Engineer: The target is a DinB family protein, or possibly one domain of it.

Target sequence: MTKSILKDLIAQNRKTCDYTFNEITQENSTLKLNDETASVGFIYRHIGEIMHLLTQFFGISTEVKNTTMGEKDTGEVYNLDESQKLVEDGYKKLDDLVESLSEKEWAETIETPFFGAISRAKLLGHVLYHNTYHCGQITLTLKRGK

Starting binder: MSKELKLKLLALGTMVYNARKNGEDDKKVDEAFQKDYRDLSNKEKVEVMAELRKELGDDISDYFDI

A model of the two together, with the target as the first chain:
């Protein structure tokens, strides 16, 4: 029961975020809402990178380097295929966690750097929230940016 | 990461947060922050952001893209 519920939540998150990701092109990836905000391409890379950063809090090591968290977009042009791969691999890590962790382990409280002592289920919620939060920023930037 | 560098980054990060939250110009302070922050390891970047979150609050995510 817990596995099927978590799989549904992850699948819905992926489906909803894919609506946004599928609108990104090389040309529109440089759009910014204004001079003080990040480009679409930066935010897309950030989603991918943070999925790996946050899944480390579950105990999964990663070689994905963070180039976006806490950083200012300085005009880097991101390879969209690489960002897509990061996101796909991130969702695979979440799916693997659902298959490998028991209902008890999902309910267990763990220490995290950003969120203090929270359940693994809440940590999953932070990953899904982060994805959707930034997809909203991408969509707004695609519609209103320049 | 040295204790001196960590304290410097926490002070600069606090100034960036306050400037952004108040709608003030943060460019000089952010440039100073970024100069040292960008070369940190993933673990060190997490440490800095976690400390800032602890000191400043959960809304740090709105001002640091985390």
């Amino acid at each position: 029961m817990t596995k099927s519920i978590l799989k549904d939540l992850i699948a819905q998150n992926r489906k909803t975020c894919d609506y946004t990701f599928n609108e990104i092109t090389q040309e529109n990836s440089t759009l910014k809402l204004n001079d003080e905000t990040a480009s679409v391409g930066f935010i897309y890379r950030h989603i991918g990178e943070i999925m790996h950063l946050l899944t480390q809090f579950f105990g999964i090591s990663t070689e994905v380097k963070n180039t976006t968290m806490g950083e200012k977009d300085t005009g880097e042009v991101y390879n969209l295929d690489e960002s897509q791969k990061l996101v796909e691999d991130g969702y695979k890590k979440l799916d693997d966690l659902v298959e490998s962790l028991s209902e008890k382990e999902w309910a267990e409280t763990i220490e995290t750097p950003f969120f203090g002592a929270i359940s693994r289920a809440k940590l999953l919620g932070h990953v899904l929230y982060h994805n959707t939060y930034h997809c909203g920023q991408i969509t707004l930037t695609l519609k209103r940016g320049k | 990461m040295s204790k001196e560098l960590k304290l410097k980054l926490l002070a600069l990060g606090t100034m960036v947060y306050n400037a952004r939250k108040n709608g003030e110009d943060d460019k000089k302070v952010d440039e100073a922050f970024q100069k040292d922050y960008r070369d940190l390891s993933n673990k060190e970047k997490v440490e800095v952001m976690a400390e800032l979150r602890k000191e400043l609050g959960d809304d740090i995510s709105d001002y640091f893209d985390i």

Analyst: Every structure and outcome here is a computational prediction, and none comes from an assay.

Engineer: The first variant pairs Y37D with I66T. In helix 2, binder Tyr37 lies against the target's Met69, Gly70 and Glu71 and hydrogen-bonds to the Met69 backbone. The binder's terminal Ile66 also touches Met69.

Analyst: The predicted loss is large, and the binder has no reliable placement. Both swaps strip nonpolar surface from around target Met69, a plausible cause, though their effects can't be separated.

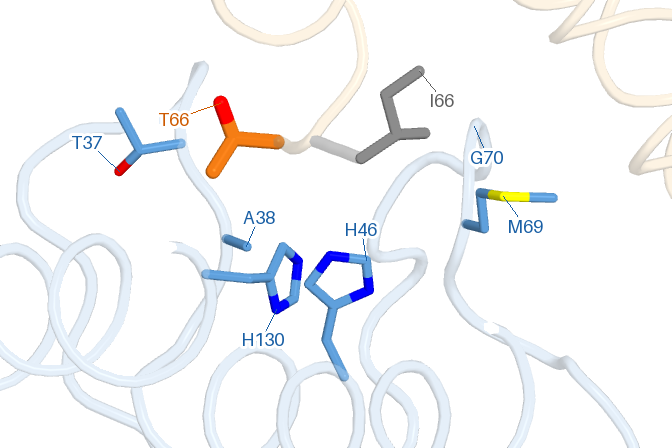
I66T overlaid on the earlier pose near target His46, Met69 and His130, with the old side chain gray, the new one orange and target residues blue. Dashes in these pictures mark polar contacts in a single prediction; only those that persist from model to model count as bonds in the text.

Engineer: What about V46I with I66N? Binder Val46, in helix 3, rests on target Leu53, Pro113 and Phe114, while Ile66 meets Met69.

Analyst: Predicted binding is greatly reduced, again without a trustworthy pose. Isoleucine might crowd the Val46 site, or polar asparagine might suit target Met69 poorly.

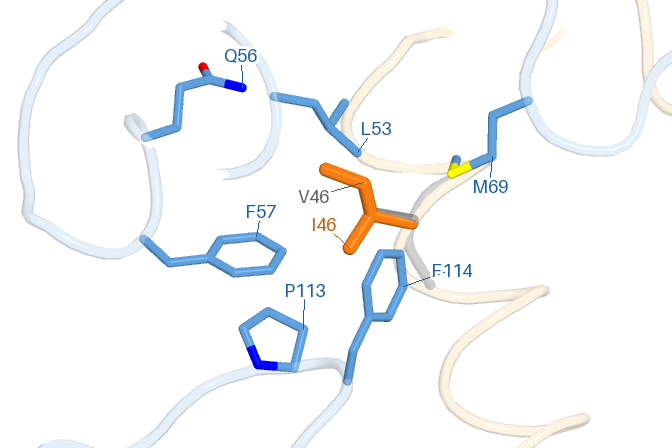
V46I overlaid on the earlier pose beside target Leu53, Pro113 and Phe114.

Engineer: And K43M? The binder's Lys43, in helix 3, has no lasting target contact.

Analyst: Predicted binding is improved, making this the running best. Met43 settles against target Phe57 and Pro113, where an uncharged, flexible chain probably covers nonpolar surface better than lysine. Elsewhere, binder Asp26 gains a salt bridge to target Lys72.

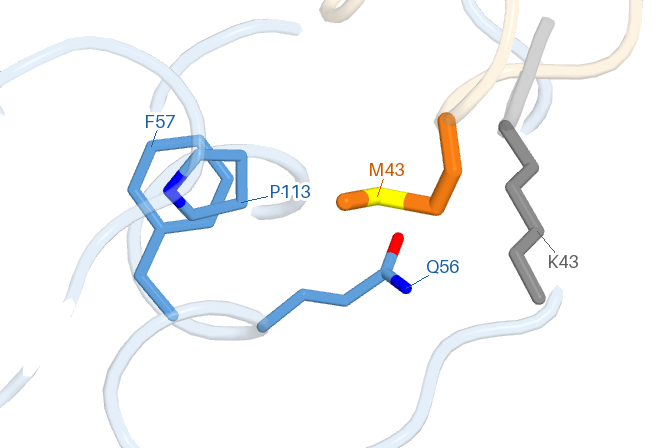
K43M with target Gln56, Phe57 and Pro113.

Engineer: Next is I66Y. Binder Ile66 now touches target Met69 and Phe114, and its backbone hydrogen-bonds to His130.

Analyst: This is predicted to destabilize the complex severely. Tyr66 loses that packing and makes a backbone hydrogen bond to target His134 instead. With the threonine and asparagine variants, this suggests the site prefers a compact aliphatic group.

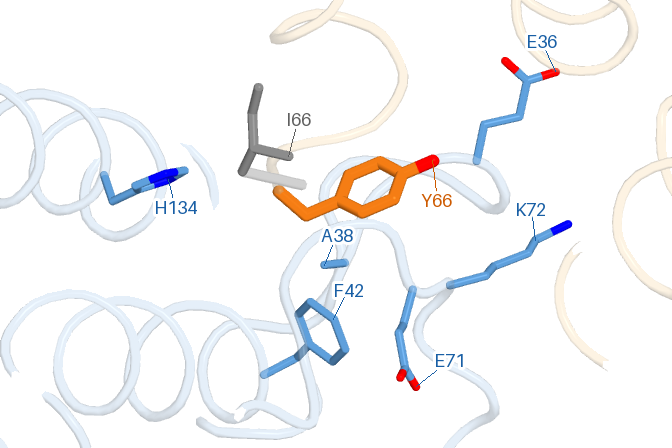
I66Y with the old binder overlaid on the new pose, near target Phe42, Glu71 and His134.

Engineer: How does Q34H fare? Binder Gln34, in helix 2, hydrogen-bonds to the backbone of target Gly70.

Analyst: It gives a predicted loss, so Gln34 stays. Histidine keeps the bond and adds contact with target Glu71, so the contacts don't explain the decline.

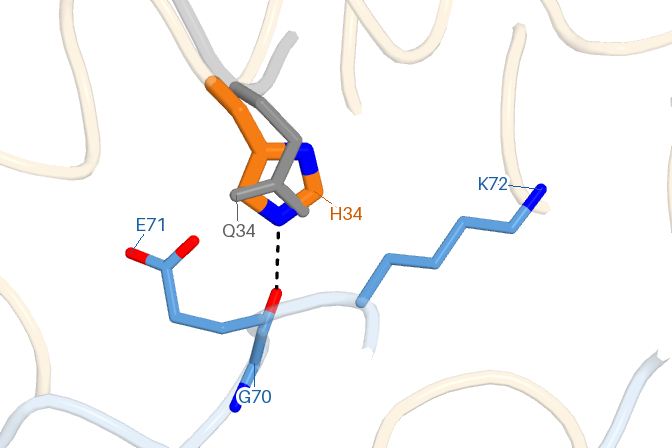
Q34H beside target Gly70, Glu71 and Lys72.

Engineer: Then Y37H, replacing the binder tyrosine that spans target Met69 through Glu71 and bonds to the Met69 backbone?

Analyst: Predicted binding is sharply reduced. His37 still touches target Gly70 and Glu71 and hydrogen-bonds to Glu71, but both links to Met69 disappear. The shorter ring probably can't match tyrosine's reach.

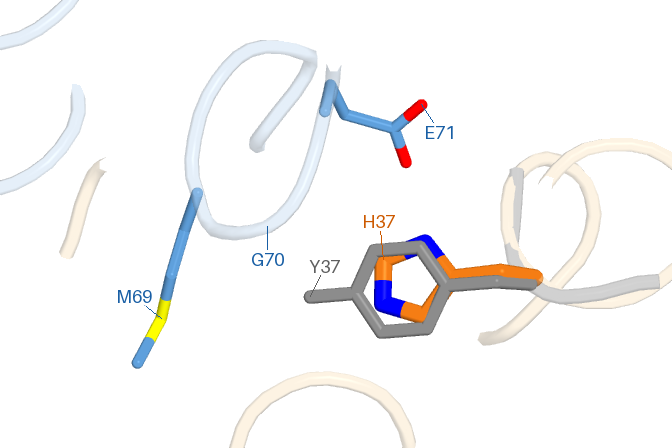
Y37H against target Met69, Gly70 and Glu71.

Engineer: Take R38K with D65N. The binder's Arg38, in helix 2, grazes target Lys65 and Glu71. Its Asp65, in the tail loop, touches target Phe42 and forms a backbone-to-backbone hydrogen bond with Gly70.

Analyst: There is a predicted gain, and both swaps join the running best. Lys38 only brushes target Glu71, while Asn65 keeps the old contacts and adds a hydrogen bond to the Glu71 backbone. Shedding negative charge near that glutamate may help, but neither swap is isolated.

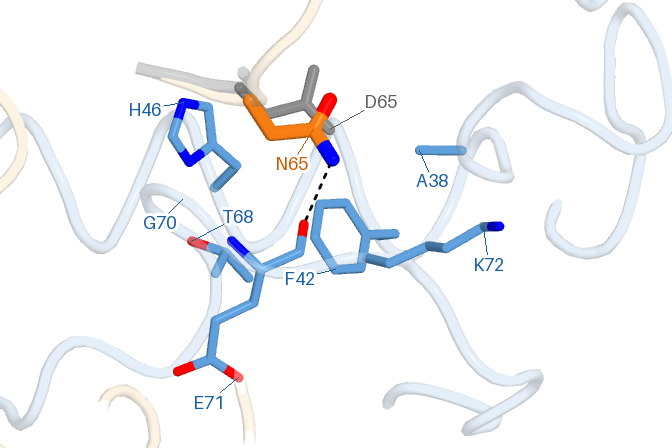
D65N among target Phe42, Gly70 and Glu71.

Engineer: What of N42D and A50L, both in helix 3? Binder Asn42 touches target Leu53 and hydrogen-bonds to the backbones of Val64 and Asn66. Binder Ala50 sits against target Phe114.

Analyst: Together they bring a large predicted loss. Asp42 touches target Lys65 and Asn66 but loses Leu53 and the Val64 bond, perhaps because aspartate lacks asparagine's donor group. Leu50 still meets target Phe114, though its bulk could shift the binder, whose Tyr37 stops packing against target Met69.

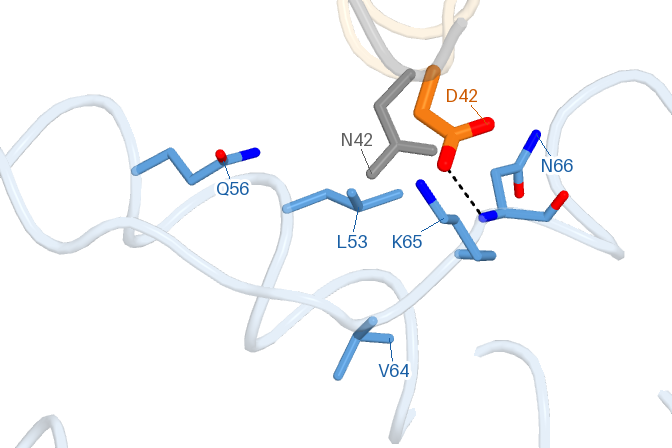
N42D near target Leu53, Val64, Lys65 and Asn66.

Engineer: Now D30Y with N42Y. Binder Asp30, in helix 2, just reaches target Lys72, and Asn42 has its Leu53 contact and backbone bonds.

Analyst: Predicted binding is heavily reduced, with no dependable pose. A bulky ring may not fit where binder Asn42 bonds to the target loop, although Tyr30 could also contribute.

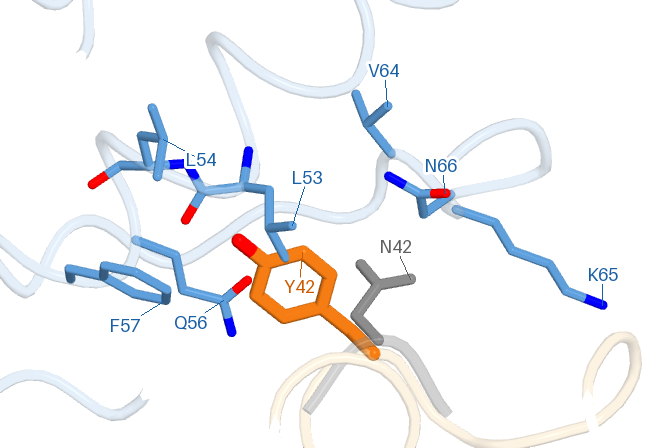
N42Y overlaid on the earlier pose near target Leu53, Val64 and Asn66.

Engineer: And D26L with N65K? Binder Asp26, in helix 2, forms a salt bridge with target Lys72 but lies near the like-charged Glu36. Binder Asn65 contacts target Phe42, Gly70 and Glu71.

Analyst: The pair is predicted to destabilize the complex. Leu26 finds no stable partner, though binder Asp30 takes over the salt bridge. Lys65 adds contacts with target His46, His134 and Gln137 but drops the Glu71 backbone bond. The new contacts apparently don't make up for what changes at these two sites.

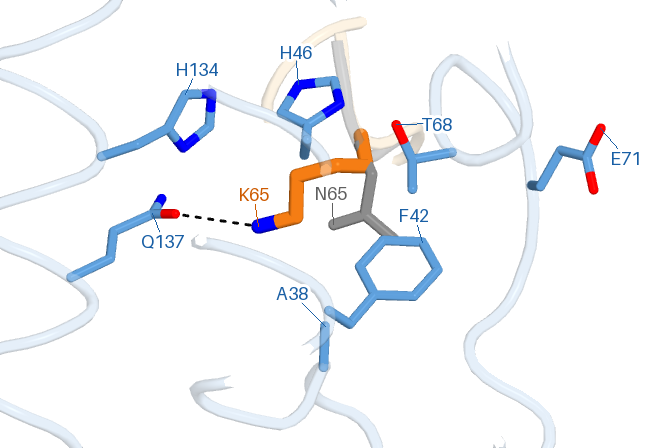
N65K among target Phe42, His46, His134 and Gln137.

Engineer: What does R53M do? Binder Arg53, in helix 3, leans on target Phe114.

Analyst: Predicted binding is essentially unchanged, and the running best stands. Methionine touches the same ring, suggesting that the chain matters more than its charge.

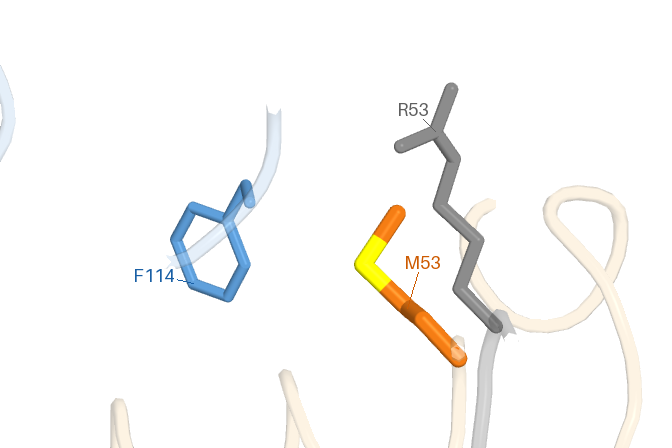
R53M beside target Phe114.

Engineer: Consider F33W with Q34H, in helix 2. Binder Phe33 hardly reaches target Gly70, while Gln34 bonds to the Gly70 backbone and touches Glu71.

Analyst: This is predicted to stabilize the complex, and both swaps are carried forward. Trp33 now hydrogen-bonds to the target's Gly70 backbone, and His34 to Glu71. Q34H alone gave a predicted loss on an earlier background, so tryptophan's ring NH may free histidine for a new partner. Without F33W alone, that remains an inference.

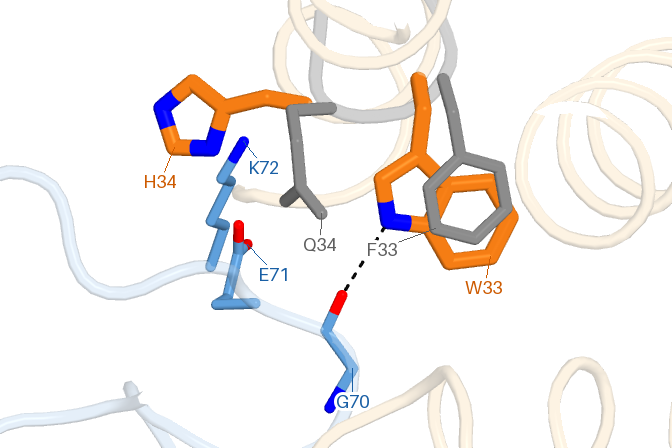
Q34H and F33W beside target Gly70, Glu71 and Lys72.

Engineer: How about E31A? Binder Glu31, in helix 2, has no persistent target partner.

Analyst: Predicted binding holds about level, so the swap isn't kept. Alanine makes no lasting contact either, as fits a position outside the interface.

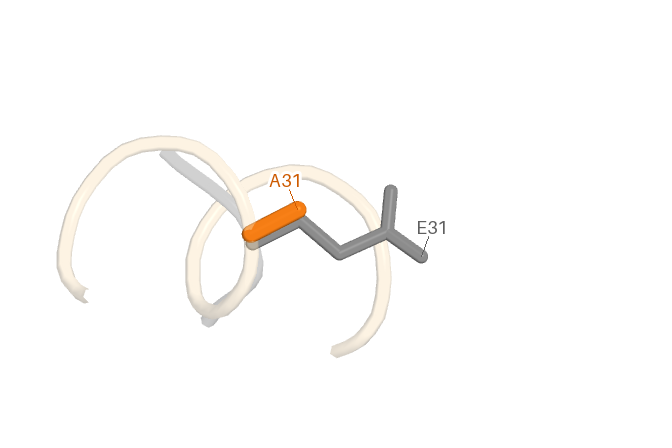
E31A, with no target residue close enough to draw.

Engineer: Suppose H34Q and M43K restore two starting residues. Binder His34 bonds to target Glu71, and Met43 covers target Gln56, Phe57 and Pro113.

Analyst: The predicted loss is large. Gln34 returns to the target's Gly70 backbone and rests on Glu71, while Lys43 holds no regular contact. Losing the methionine's packing probably matters, given its earlier predicted gain alone, but H34Q may share the cost.

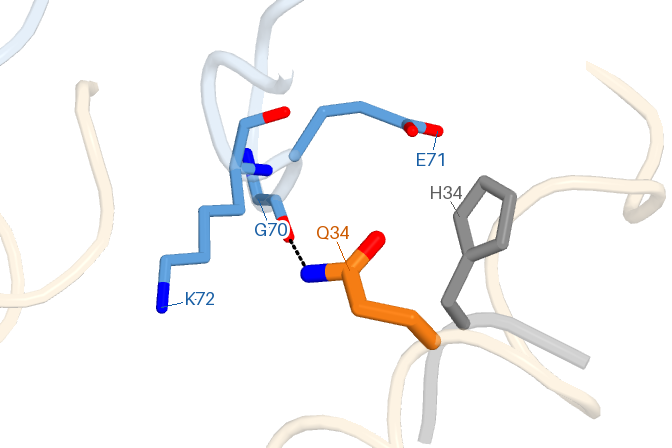
H34Q near target Gly70, Glu71 and Lys72.

Engineer: And Y37P? Binder Tyr37 still lies along target Met69, Gly70 and Glu71, bonded to the Met69 backbone.

Analyst: Predicted binding is drastically reduced, and no convincing pose emerges. Proline removes the ring and hydroxyl, and may also distort helix 2.

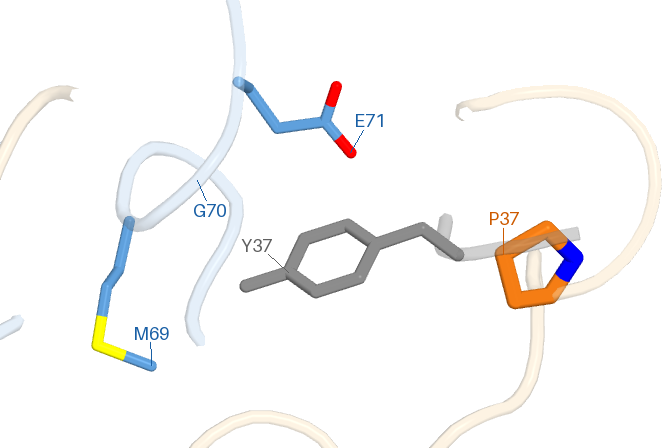
Y37P overlaid on the earlier pose by target Met69, Gly70 and Glu71.

Engineer: What about R53K, where the binder's arginine meets target Phe114?

Analyst: There is no appreciable predicted change, so Arg53 stays. Lysine keeps the contact, as methionine did, so several long chains seem to serve.

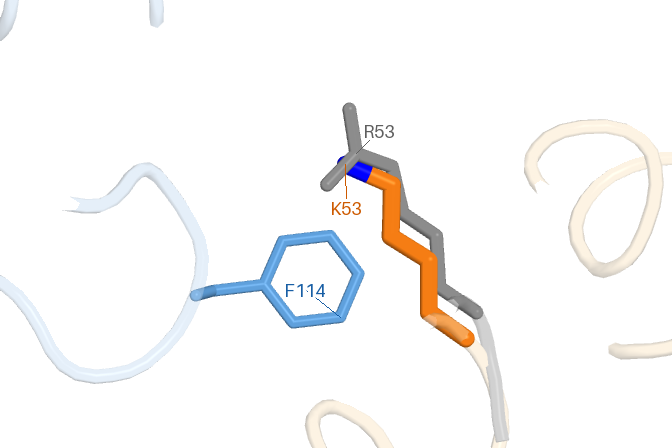
R53K next to target Phe114.

Engineer: Then N65S? Binder Asn65 touches target Phe42 and bonds to the backbones of Gly70 and Glu71.

Analyst: Predicted binding is effectively unchanged, and Asn65 remains. Serine preserves all those contacts, suggesting that a small, neutral polar residue suffices.

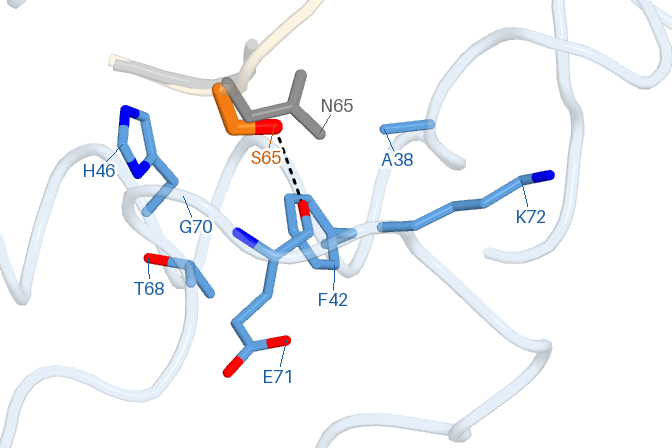
N65S among target Phe42, Gly70 and Glu71.

Engineer: Which design is best overall?

Analyst: The one carrying F33W, Q34H, R38K, K43M and D65N. Its predicted binding is greatly improved over the start, and its interface is modelled with confidence.

Final binder: MSKELKLKLLALGTMVYNARKNGEDDKKVDEAWHKDYKDLSNMEKVEVMAELRKELGDDISDYFNI

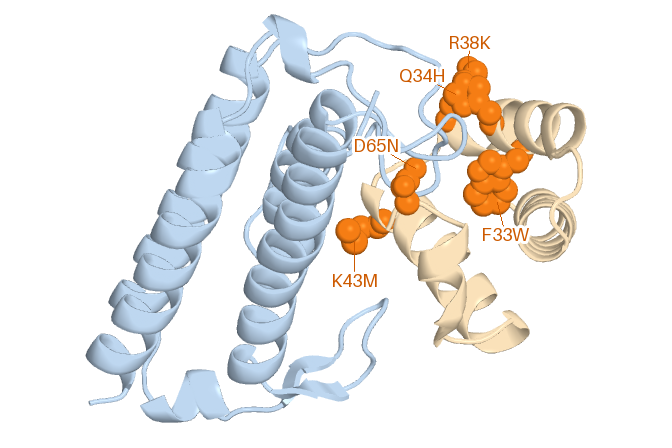
The whole final complex, with the target pale blue, the binder pale orange and side chains that differ from the start as orange spheres.

Engineer: So what does this target want from a binder?

Analyst: The predictions favor a close fit to the target loop from Met69 to Lys72. On the binder, that means tyrosine at 37 for packing and a backbone bond, Trp33 paired with His34 for hydrogen bonds, and Asp26 opposite target Lys72. The binder's tail does best with asparagine or serine at 65 and isoleucine at 66.

Along binder helix 3, they favor methionine at 43 against target Phe57 and Pro113, and Asn42 bonding to the target backbone. Val46 and Ala50 fill out the nonpolar contact, though their replacements appear only in paired swaps. Binder position 53 accepts arginine, lysine or methionine against target Phe114, and position 31 tolerates alanine.

They argue against shortening binder Tyr37, putting tyrosine at 66, or introducing His34 alone. Less certainly, they discourage polar residues at 66 and aspartate or a bulky ring at 42.